Biochemist: The target is an ABC transport system (lipoprotein-releasing system) ATP-binding protein from Oceanotoga.

Target sequence: MMTETILKVKNLNFAYKKNIILKNINVHFQENQLYSIYGPSGSGKSTLLYLLGGLIKDKNKNIIKKDNLKVGFLFQTHNLIKELSIYENIKISQLIKNEDDDEKIYELLKEMGIYHIKNNYPDQISGGEAQRVSFIRTLIADTKIILCDEPTASLDTKNKEIIYNIISQYKKNKLIIIATHDENVKKYSDKTFNLIDGNLEEGG

Starting nanobody: QVQLQESGGGLVQAGGSLRLSCAASGNTSIIDAMGWYRQAPGKEREFVAGIKDDETKYADSVKGRFTISRDNAKNTVYLQMNSLKPEDTAVYYCAAVEGYTLLAYWGQGTQVTVSS

Predicted starting complex, target first:
């Protein structure tokens, strides 16, 4: 089975009025891969990610996504609903697939080492636990493409490595892209790109 | 960014019917799926019905009695509840999930009480 390109970007330029953000981006992203886009704050990482995922409209159609594959985002802020338990926060994501399967939720919580918090509320868990819950939501939604925007920025070093290791274990049959300024992402990535002053280059 | 408002709850005799409505407002174009959940006293919220495009899903306990539908022109989802039983007594919550961000929204809930 050959690797398959899922996202193709050809000659992508992007600006907010006079403020040029991305400059002639050309890149192919394949399934079964964890990519990282590494760069300093303000380099355009989030803008590129949001264009790839469709949160920002690609006016000139420079981005070609295979079929209408579903995209899931993992953000720096976990965005859990404070009034709902961890279980309830995960359960609502099953609407995306029109599912009602508690055992799948329990299995994922166990795989992430956080089953013990299922009845807790977001203010009763650590930031690292909250990010694992947010990642479970993307797995429940079963999105083919997972785009992570600074998923570890608010975490200590130990929890950053836990999250990277977990995310890397779920790349089979998926495309995962992590945008971050944390160079430690490189050791978990199949391929790294550098984004500097709106220019995307292969890194190493 | 999205607000959900339930209505239509109330007190009804066993065997009766109620129709719940959930009106969505705000940036509704990003909503991918909507559904109904309920919470009886002392219990966790449980799934009742879901709708995504033209596909519907029901909890086993309500199949054949409840029908979910959607009016896209009004950004409103309905739950028609027939043959109501005392065990259907709960607060009913409308829920919505965005297709890309997976952010979720809940309404404030509407009380349904089924007397015997």
């Amino acid at each position: 089975m050959m690797t398959e390109t899922i996202l193709k970007v050809k000659n992508l330029n992007f600006a907010y009025k006079k403020n040029i953000i991305l400059k002639n981006i050309n890149v192919h992203f394949q399934e079964n891969q964890l990519y990282s886009i590494y760069g300093p704050s303000g380099s355009g990482k989030s803008t590129l990610l949001y264009l790839l995922g469709g949160l920002i409209k690609d006016k000139n159609k420079n981005i070609i996504k295979k079929d209408n594959l579903k995209v899931g985002f993992l953000f720096q802020t976990h965005n859990l609903i404070k009034e709902l338990s961890i279980y309830e926060n995960i359960k609502i994501s099953q609407l995306i697939k029109n599912e009602d399967d508690d055992e799948k939720i329990y299995e994922l919580l166990k795989e992430m080492g956080i089953y013990h918090i299922k009845n807790n509320y977001p203010d009763q868990i650590s930031g690292g636990e909250a990010q694992r819950v947010s990642f479970i939501r993307t797995l429940i939604a079963d999105t083919k493409i997972i785009l992570c925007d600074e998923p570890t920025a608010s975490l200590d070093t130990k929890n950053k490595e836990i999250i990277y290791n977990i995310i890397s274990q779920y790349k089979k049959n998926k495309l995962i892209i992590i945008a971050t300024h944390d160079e430690n992402v490189k050791k978990y990535s199949d391929k790294t790109f550098n984004l500097i002053d709106g220019n995307l280059e292969e890194g190493g | 960014q999205v607000q959900l408002q339930e209505s239509g709850g109330g007190l009804v005799q066993a065997g009766g019917s109620l129709r719940l409505s959930c009106a969505a407002s705000g940036n509704t174009s990003i909503i991918d799926a909507m559904g109904w959940y309920r919470q009886a006293p002392g219990k966790e919220r449980e799934f009742v019905a879901g709708i995504k495009d033209d596909e519907t899903k029901y909890a086993d306990s309500v199949k054949g009695r409840f029908t979910i539908s959607r009016d896209n022109a009004k950004n409103t989802v309905y739950l028609q509840m027939n043959s109501l039983k005392p065990e259907d007594t709960a607060v009913y919550y409308c829920a919505a999930v965005e297709g890309y961000t997976l952010l979720a929204y809940w309404g404030q809930g509407t009380q349904v009480t089924v007397s015997s």

Structural biologist: The structures and the effects judged at their interfaces are all computed predictions, not measurements.

Biochemist: Numbering sequentially along each chain, what does the nanobody swap K57N do?

Structural biologist: K57, in CDR2, rests against target N98. The predicted effect is neutral, so the starting design stays. Asparagine hydrogen-bonds to the backbone of N98, apparently without net benefit.

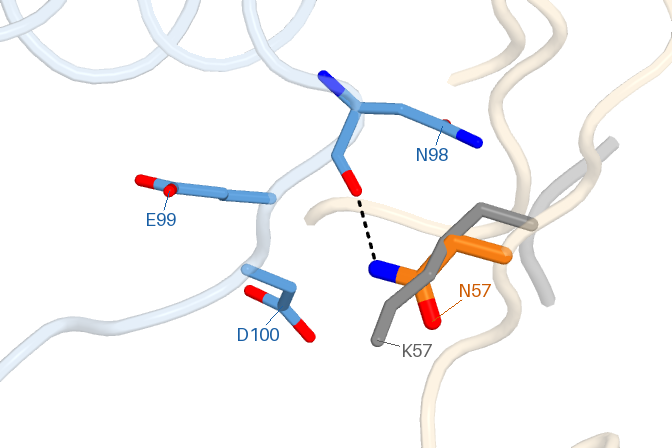
K57N near target N98, E99 and D100, with the old side chain gray, the new one orange and target residues blue. In every panel, a dashed line is a polar contact in that particular model; a bond that most other predictions lack is treated as absent in the text.

Biochemist: What about K52Y with E98D?

Structural biologist: In CDR2, K52 touches target I96 and sits near the like-charged K70, while E98 in CDR3 grazes I96. The pair is strongly disfavored by the calculation. No reliable pose emerges; tyrosine may be too bulky, but either swap could be responsible.

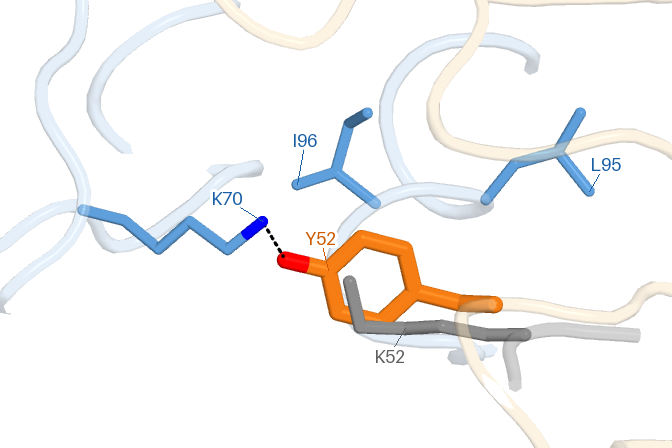
K52Y beside target K70, L95 and I96.

Biochemist: And G35N with V97I?

Structural biologist: G35 in CDR1 just reaches target L95, and V97 in CDR3 lies against the helical residues I92, L95 and I96. The predicted effect is strongly negative. Placement becomes uncertain, perhaps because the larger side chains crowd this hydrophobic patch.

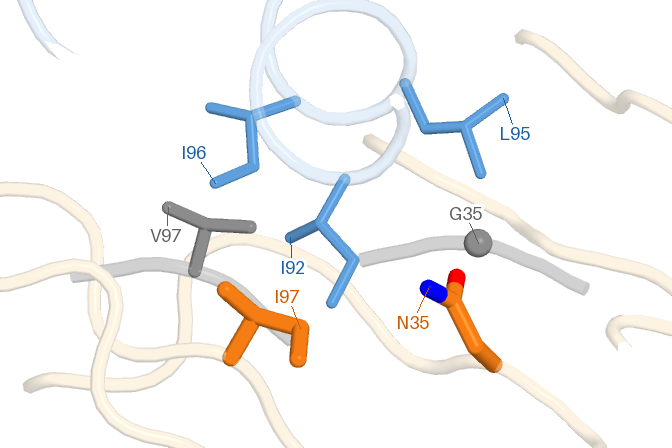
V97I and G35N with target I92, L95 and I96.

Biochemist: The next step combines A95Y and L102Q in CDR3. What do those positions touch?

Structural biologist: A95 meets target I92, and L102 meets target I96, T138 and A141. The calculation heavily disfavors the pair and finds no dependable pose. A large ring or a polar amide could each suit these largely nonpolar contacts poorly.

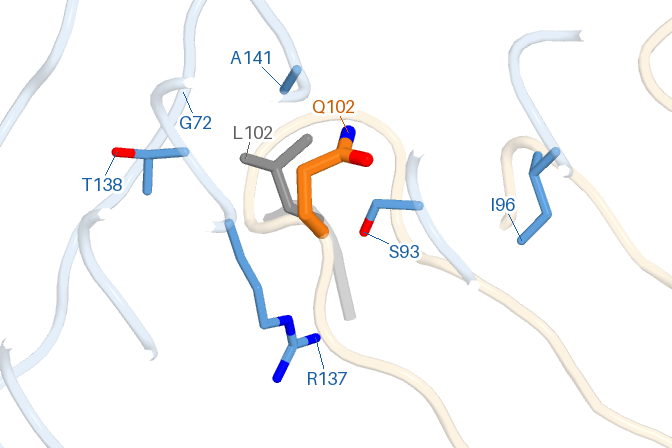
L102Q among target residues including I96, T138 and A141.

Biochemist: How do M34V and Y100I fare?

Structural biologist: M34 in CDR1 brushes target L95, and Y100 in CDR3 makes a backbone-to-backbone hydrogen bond with target F73. The predicted effect is strongly positive, making this the current lead. I100 packs against target L55 and F73, V34 still only brushes L95, and framework R45 gains a salt bridge to target E88. Isoleucine's hydrophobic fit is a plausible reason, though neither swap is tested alone.

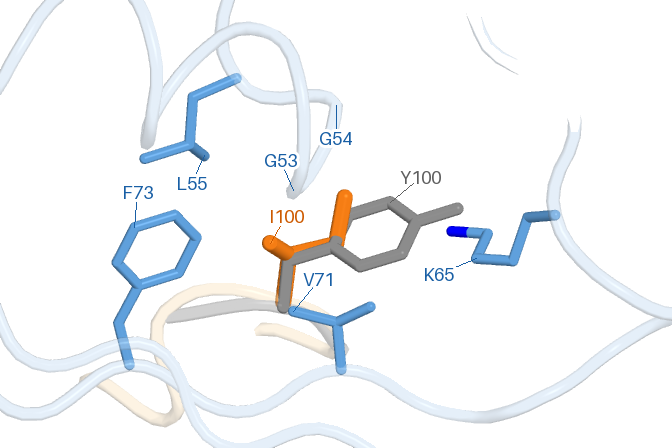
Y100I among target residues including L55, V71 and F73.

Biochemist: What happens with L103Q?

Structural biologist: L103 in CDR3 leans on target loop residue N79. The swap is strongly disfavored by the calculation, leaving no trustworthy pose. Although N79 is polar, the contact may depend on a nonpolar surface that glutamine lacks.

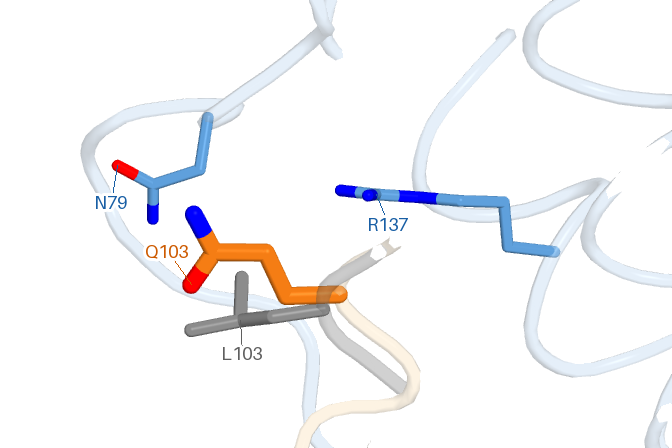
L103Q overlaid on the earlier design's pose, with target N79 and R137.

Biochemist: And L103I?

Structural biologist: Starting from the same leucine against target N79, the predicted effect is positive, and I103 joins the current lead. It keeps that contact, while binder A33 gains one with target I96 and binder E55 loses a backbone hydrogen bond to target N98. Isoleucine's different branching may fit better while staying hydrophobic.

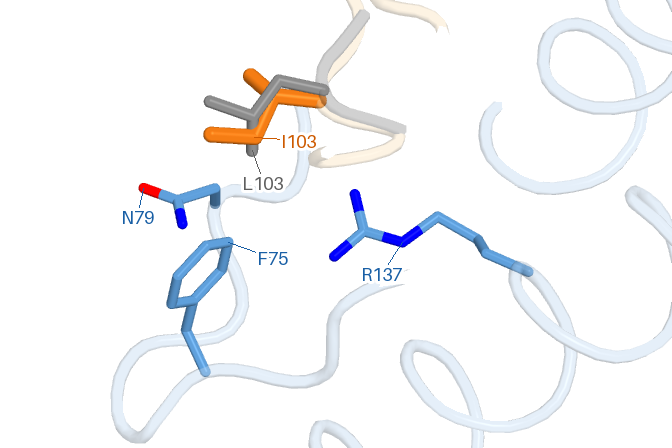
L103I with target F75, N79 and R137.

Biochemist: What if K57N comes with I103K?

Structural biologist: Binder K57 now lies along target N98, E99 and D100, and I103 against target N79. The predicted effect is sharply negative. N57 bonds to the backbone of N98, but K103 finds no stable partner. Binder A33 loses target I96, and R45 loses target L84 and the E88 salt bridge. Since K57N alone is neutral in the starting design, the charge at 103 is the likelier cause.

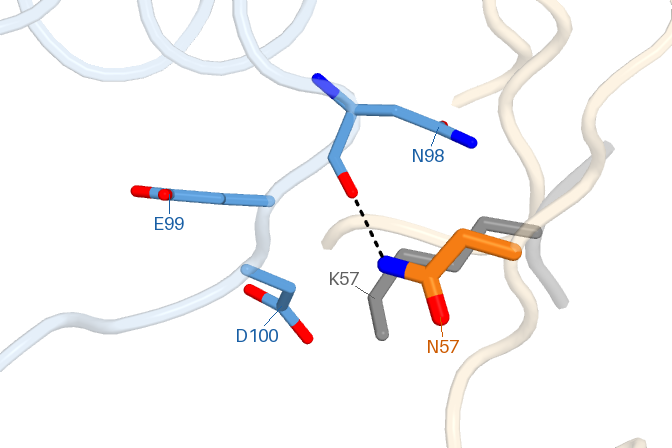
K57N alongside target N98, E99 and D100.

Biochemist: What does D32E do in CDR1?

Structural biologist: D32 contacts target I96. The calculation is indifferent, so aspartate stays. The longer glutamate forms a salt bridge with target K70, and binder E55 regains its bond to target N98. These contacts don't explain the lack of gain.

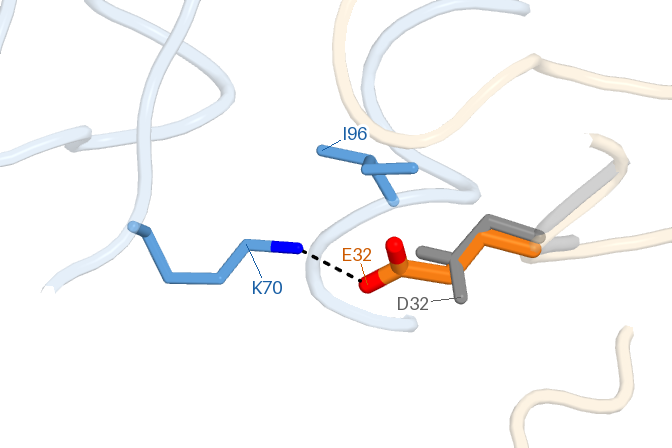
D32E with target K70 and I96.

Biochemist: How about V97W?

Structural biologist: Binder V97 sits against target I92, L95 and I96. Tryptophan is heavily disfavored by the calculation. No convincing pose results, suggesting that it is too large for the space against this helix.

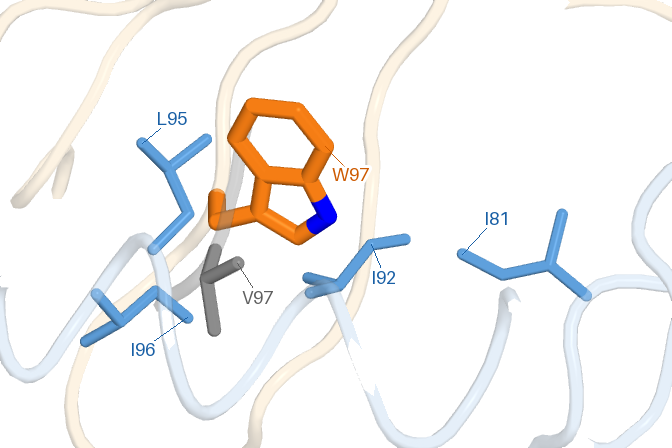
V97W near target I81, I92, L95 and I96.

Biochemist: And T56S, in CDR2?

Structural biologist: T56 only skims target N98. The predicted effect is neutral, and the current lead stands. Serine skims it too, so the lost methyl group probably matters little.

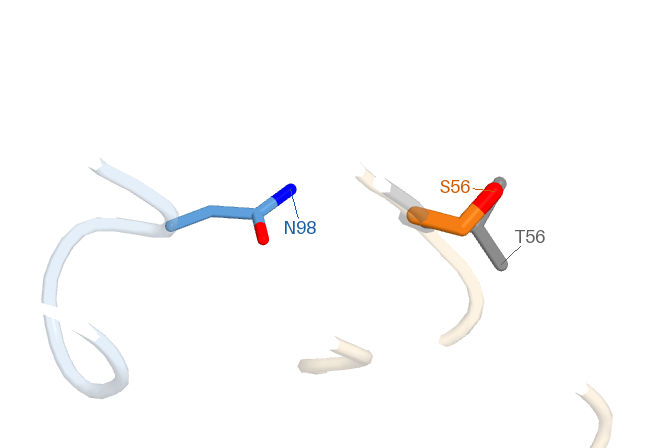
T56S beside target N98.

Biochemist: This step pairs T101I with Y105F. What happens?

Structural biologist: Both are in CDR3, where T101 rests on target L55 and F75, and Y105 grazes target I81. The predicted effect is strongly negative, with no reliable pose. Extra bulk at 101 or the loss of either hydroxyl might be responsible.

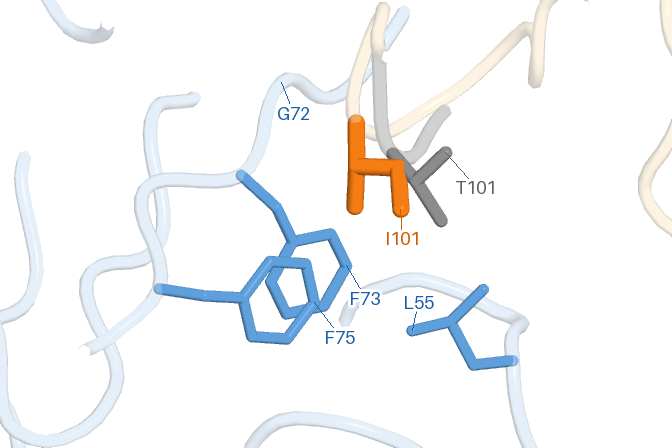
T101I with target L55, G72, F73 and F75.

Biochemist: What about G99M with I103Y, also in CDR3?

Structural biologist: G99 lightly touches target V71 and I96, and I103 meets target N79. The calculation strongly disfavors the pair and cannot place the binder with confidence. Losing glycine may strain the loop, or tyrosine may not fit.

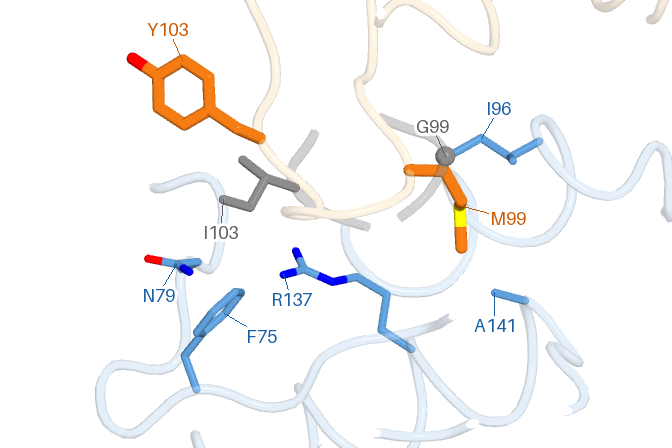
G99M and I103Y among target residues including N79 and I96.

Biochemist: What does G35F do?

Structural biologist: Binder G35 scarcely reaches target L95. The predicted effect is strongly negative. The ring contacts target L95 and I96, but the binder shifts. Its framework gains contacts with target E83, L84 and L95, while its D32 loses I96 and its A33 loses both L95 and I96. The ring seems to wedge that part of CDR1 off the helix.

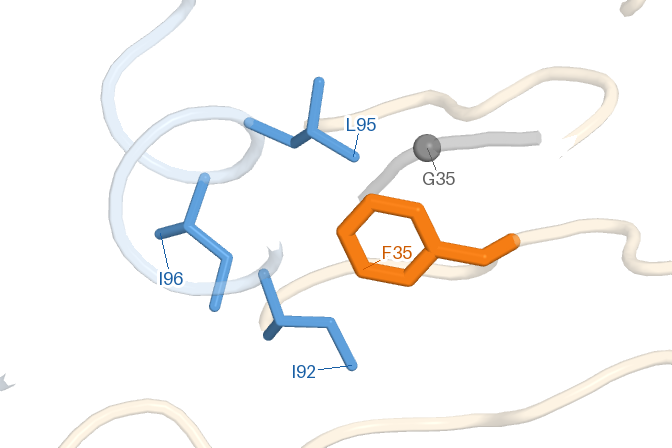
G35F with target I92, L95 and I96.

Biochemist: And I30R with K52N?

Structural biologist: I30 in CDR1 has no consistent partner, and binder K52 touches target I96, close to target K70. The pair is favored by the calculation and enters the current lead. R30 lies against target L55 and hydrogen-bonds to its backbone, N52 bonds to the backbone of I96, and binder E55 recovers its backbone bond to target N98. The new bonds and relief of lysine repulsion may both help, but their shares are unknown.

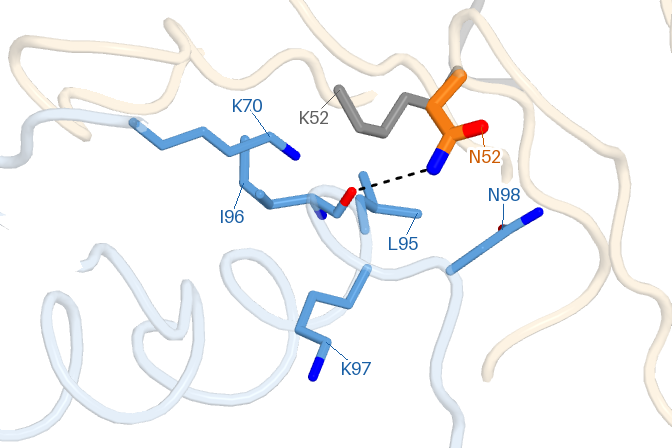
K52N among target residues including K70, I96 and N98.

Biochemist: How do D32V and A33E fare?

Structural biologist: Both CDR1 residues touch target I96, and A33 also touches L95. The predicted effect is strongly negative. Those contacts persist, but the pose moves. Despite new contacts elsewhere, framework Y37 loses target I92 and L95, and R45 loses target L84. A charged glutamate against the hydrophobic helix may be the problem, though valine could contribute.

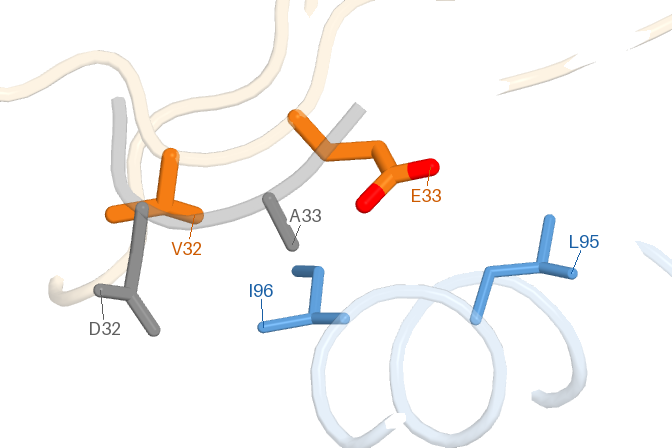
A33E and D32V with target L95 and I96.

Biochemist: What about T101Y?

Structural biologist: Binder T101 lies against target L55 and F75. The calculation heavily disfavors tyrosine. It touches the same residues, so the contacts don't explain the result; the site may simply prefer something small.

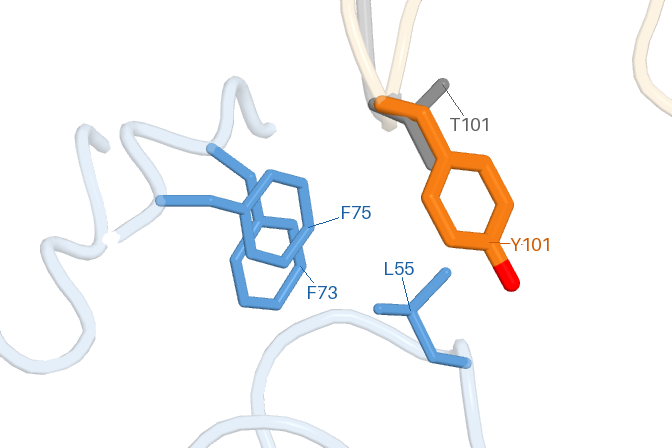
T101Y near target L55, F73 and F75.

Biochemist: And G35T with G50A?

Structural biologist: Both binder glycines brush target L95, and G50, in CDR2, also brushes target N98. The predicted effect is strongly negative. T35 now presses on L95 while A50 only grazes it. Binder Y37 loses L95, F47 loses target D100, and E55 trades its backbone bond to N98 for another hydrogen bond to that residue. The added bulk may displace the framework.

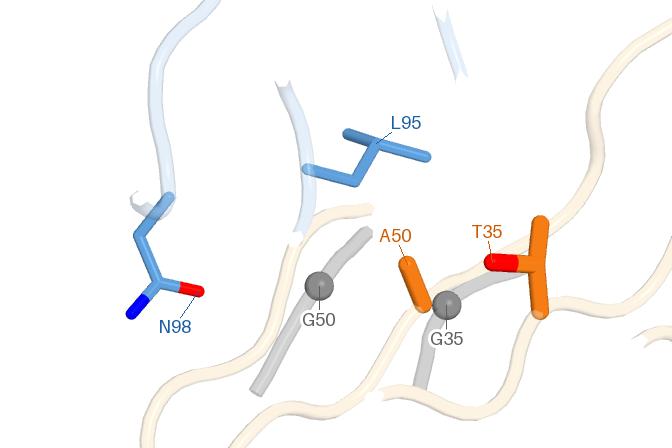
G50A and G35T with target L95 and N98.

Biochemist: Which design comes out best overall?

Structural biologist: The one carrying I30R, M34V, K52N, Y100I and L103I. The calculation strongly favors it over the start and models its interface with confidence.

Final sequence: QVQLQESGGGLVQAGGSLRLSCAASGNTSRIDAVGWYRQAPGKEREFVAGINDDETKYADSVKGRFTISRDNAKNTVYLQMNSLKPEDTAVYYCAAVEGITLIAYWGQGTQVTVSS

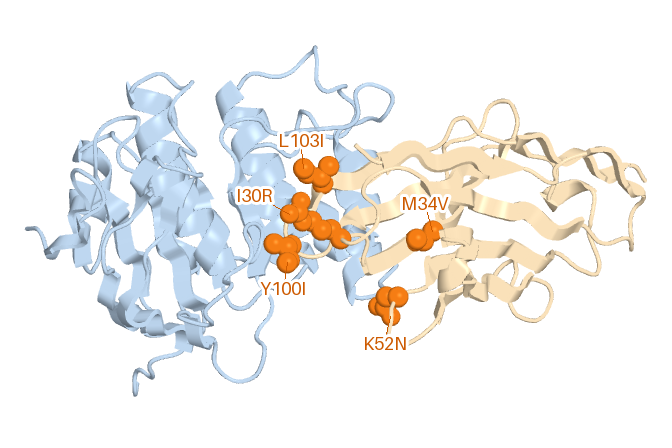
The whole final complex, with the target pale blue, the binder pale orange and side chains that differ from the start as orange spheres.

Biochemist: So what does this target want from a binder?

Structural biologist: The predictions favor a close hydrophobic fit around target I92, L95 and I96, supplied by the binder's compact A33, A95 and V97 and aromatic Y37 and W106. In CDR3, they favor isoleucine at 100 against target L55 and F73, a small threonine at 101 against L55 and F75, leucine at 102 against T138 and A141, and isoleucine at 103 against N79. Around that core, binder R30 and N52 offer hydrogen bonds to the target's backbone, and R45 pairs with target E88. Several of these preferences rest only on paired swaps.

The predictions argue against replacing the binder's glycine at 35, putting large rings at 97 or 101, or making 103 polar or charged. They favor keeping the helix snugly seated over gaining contacts that displace it.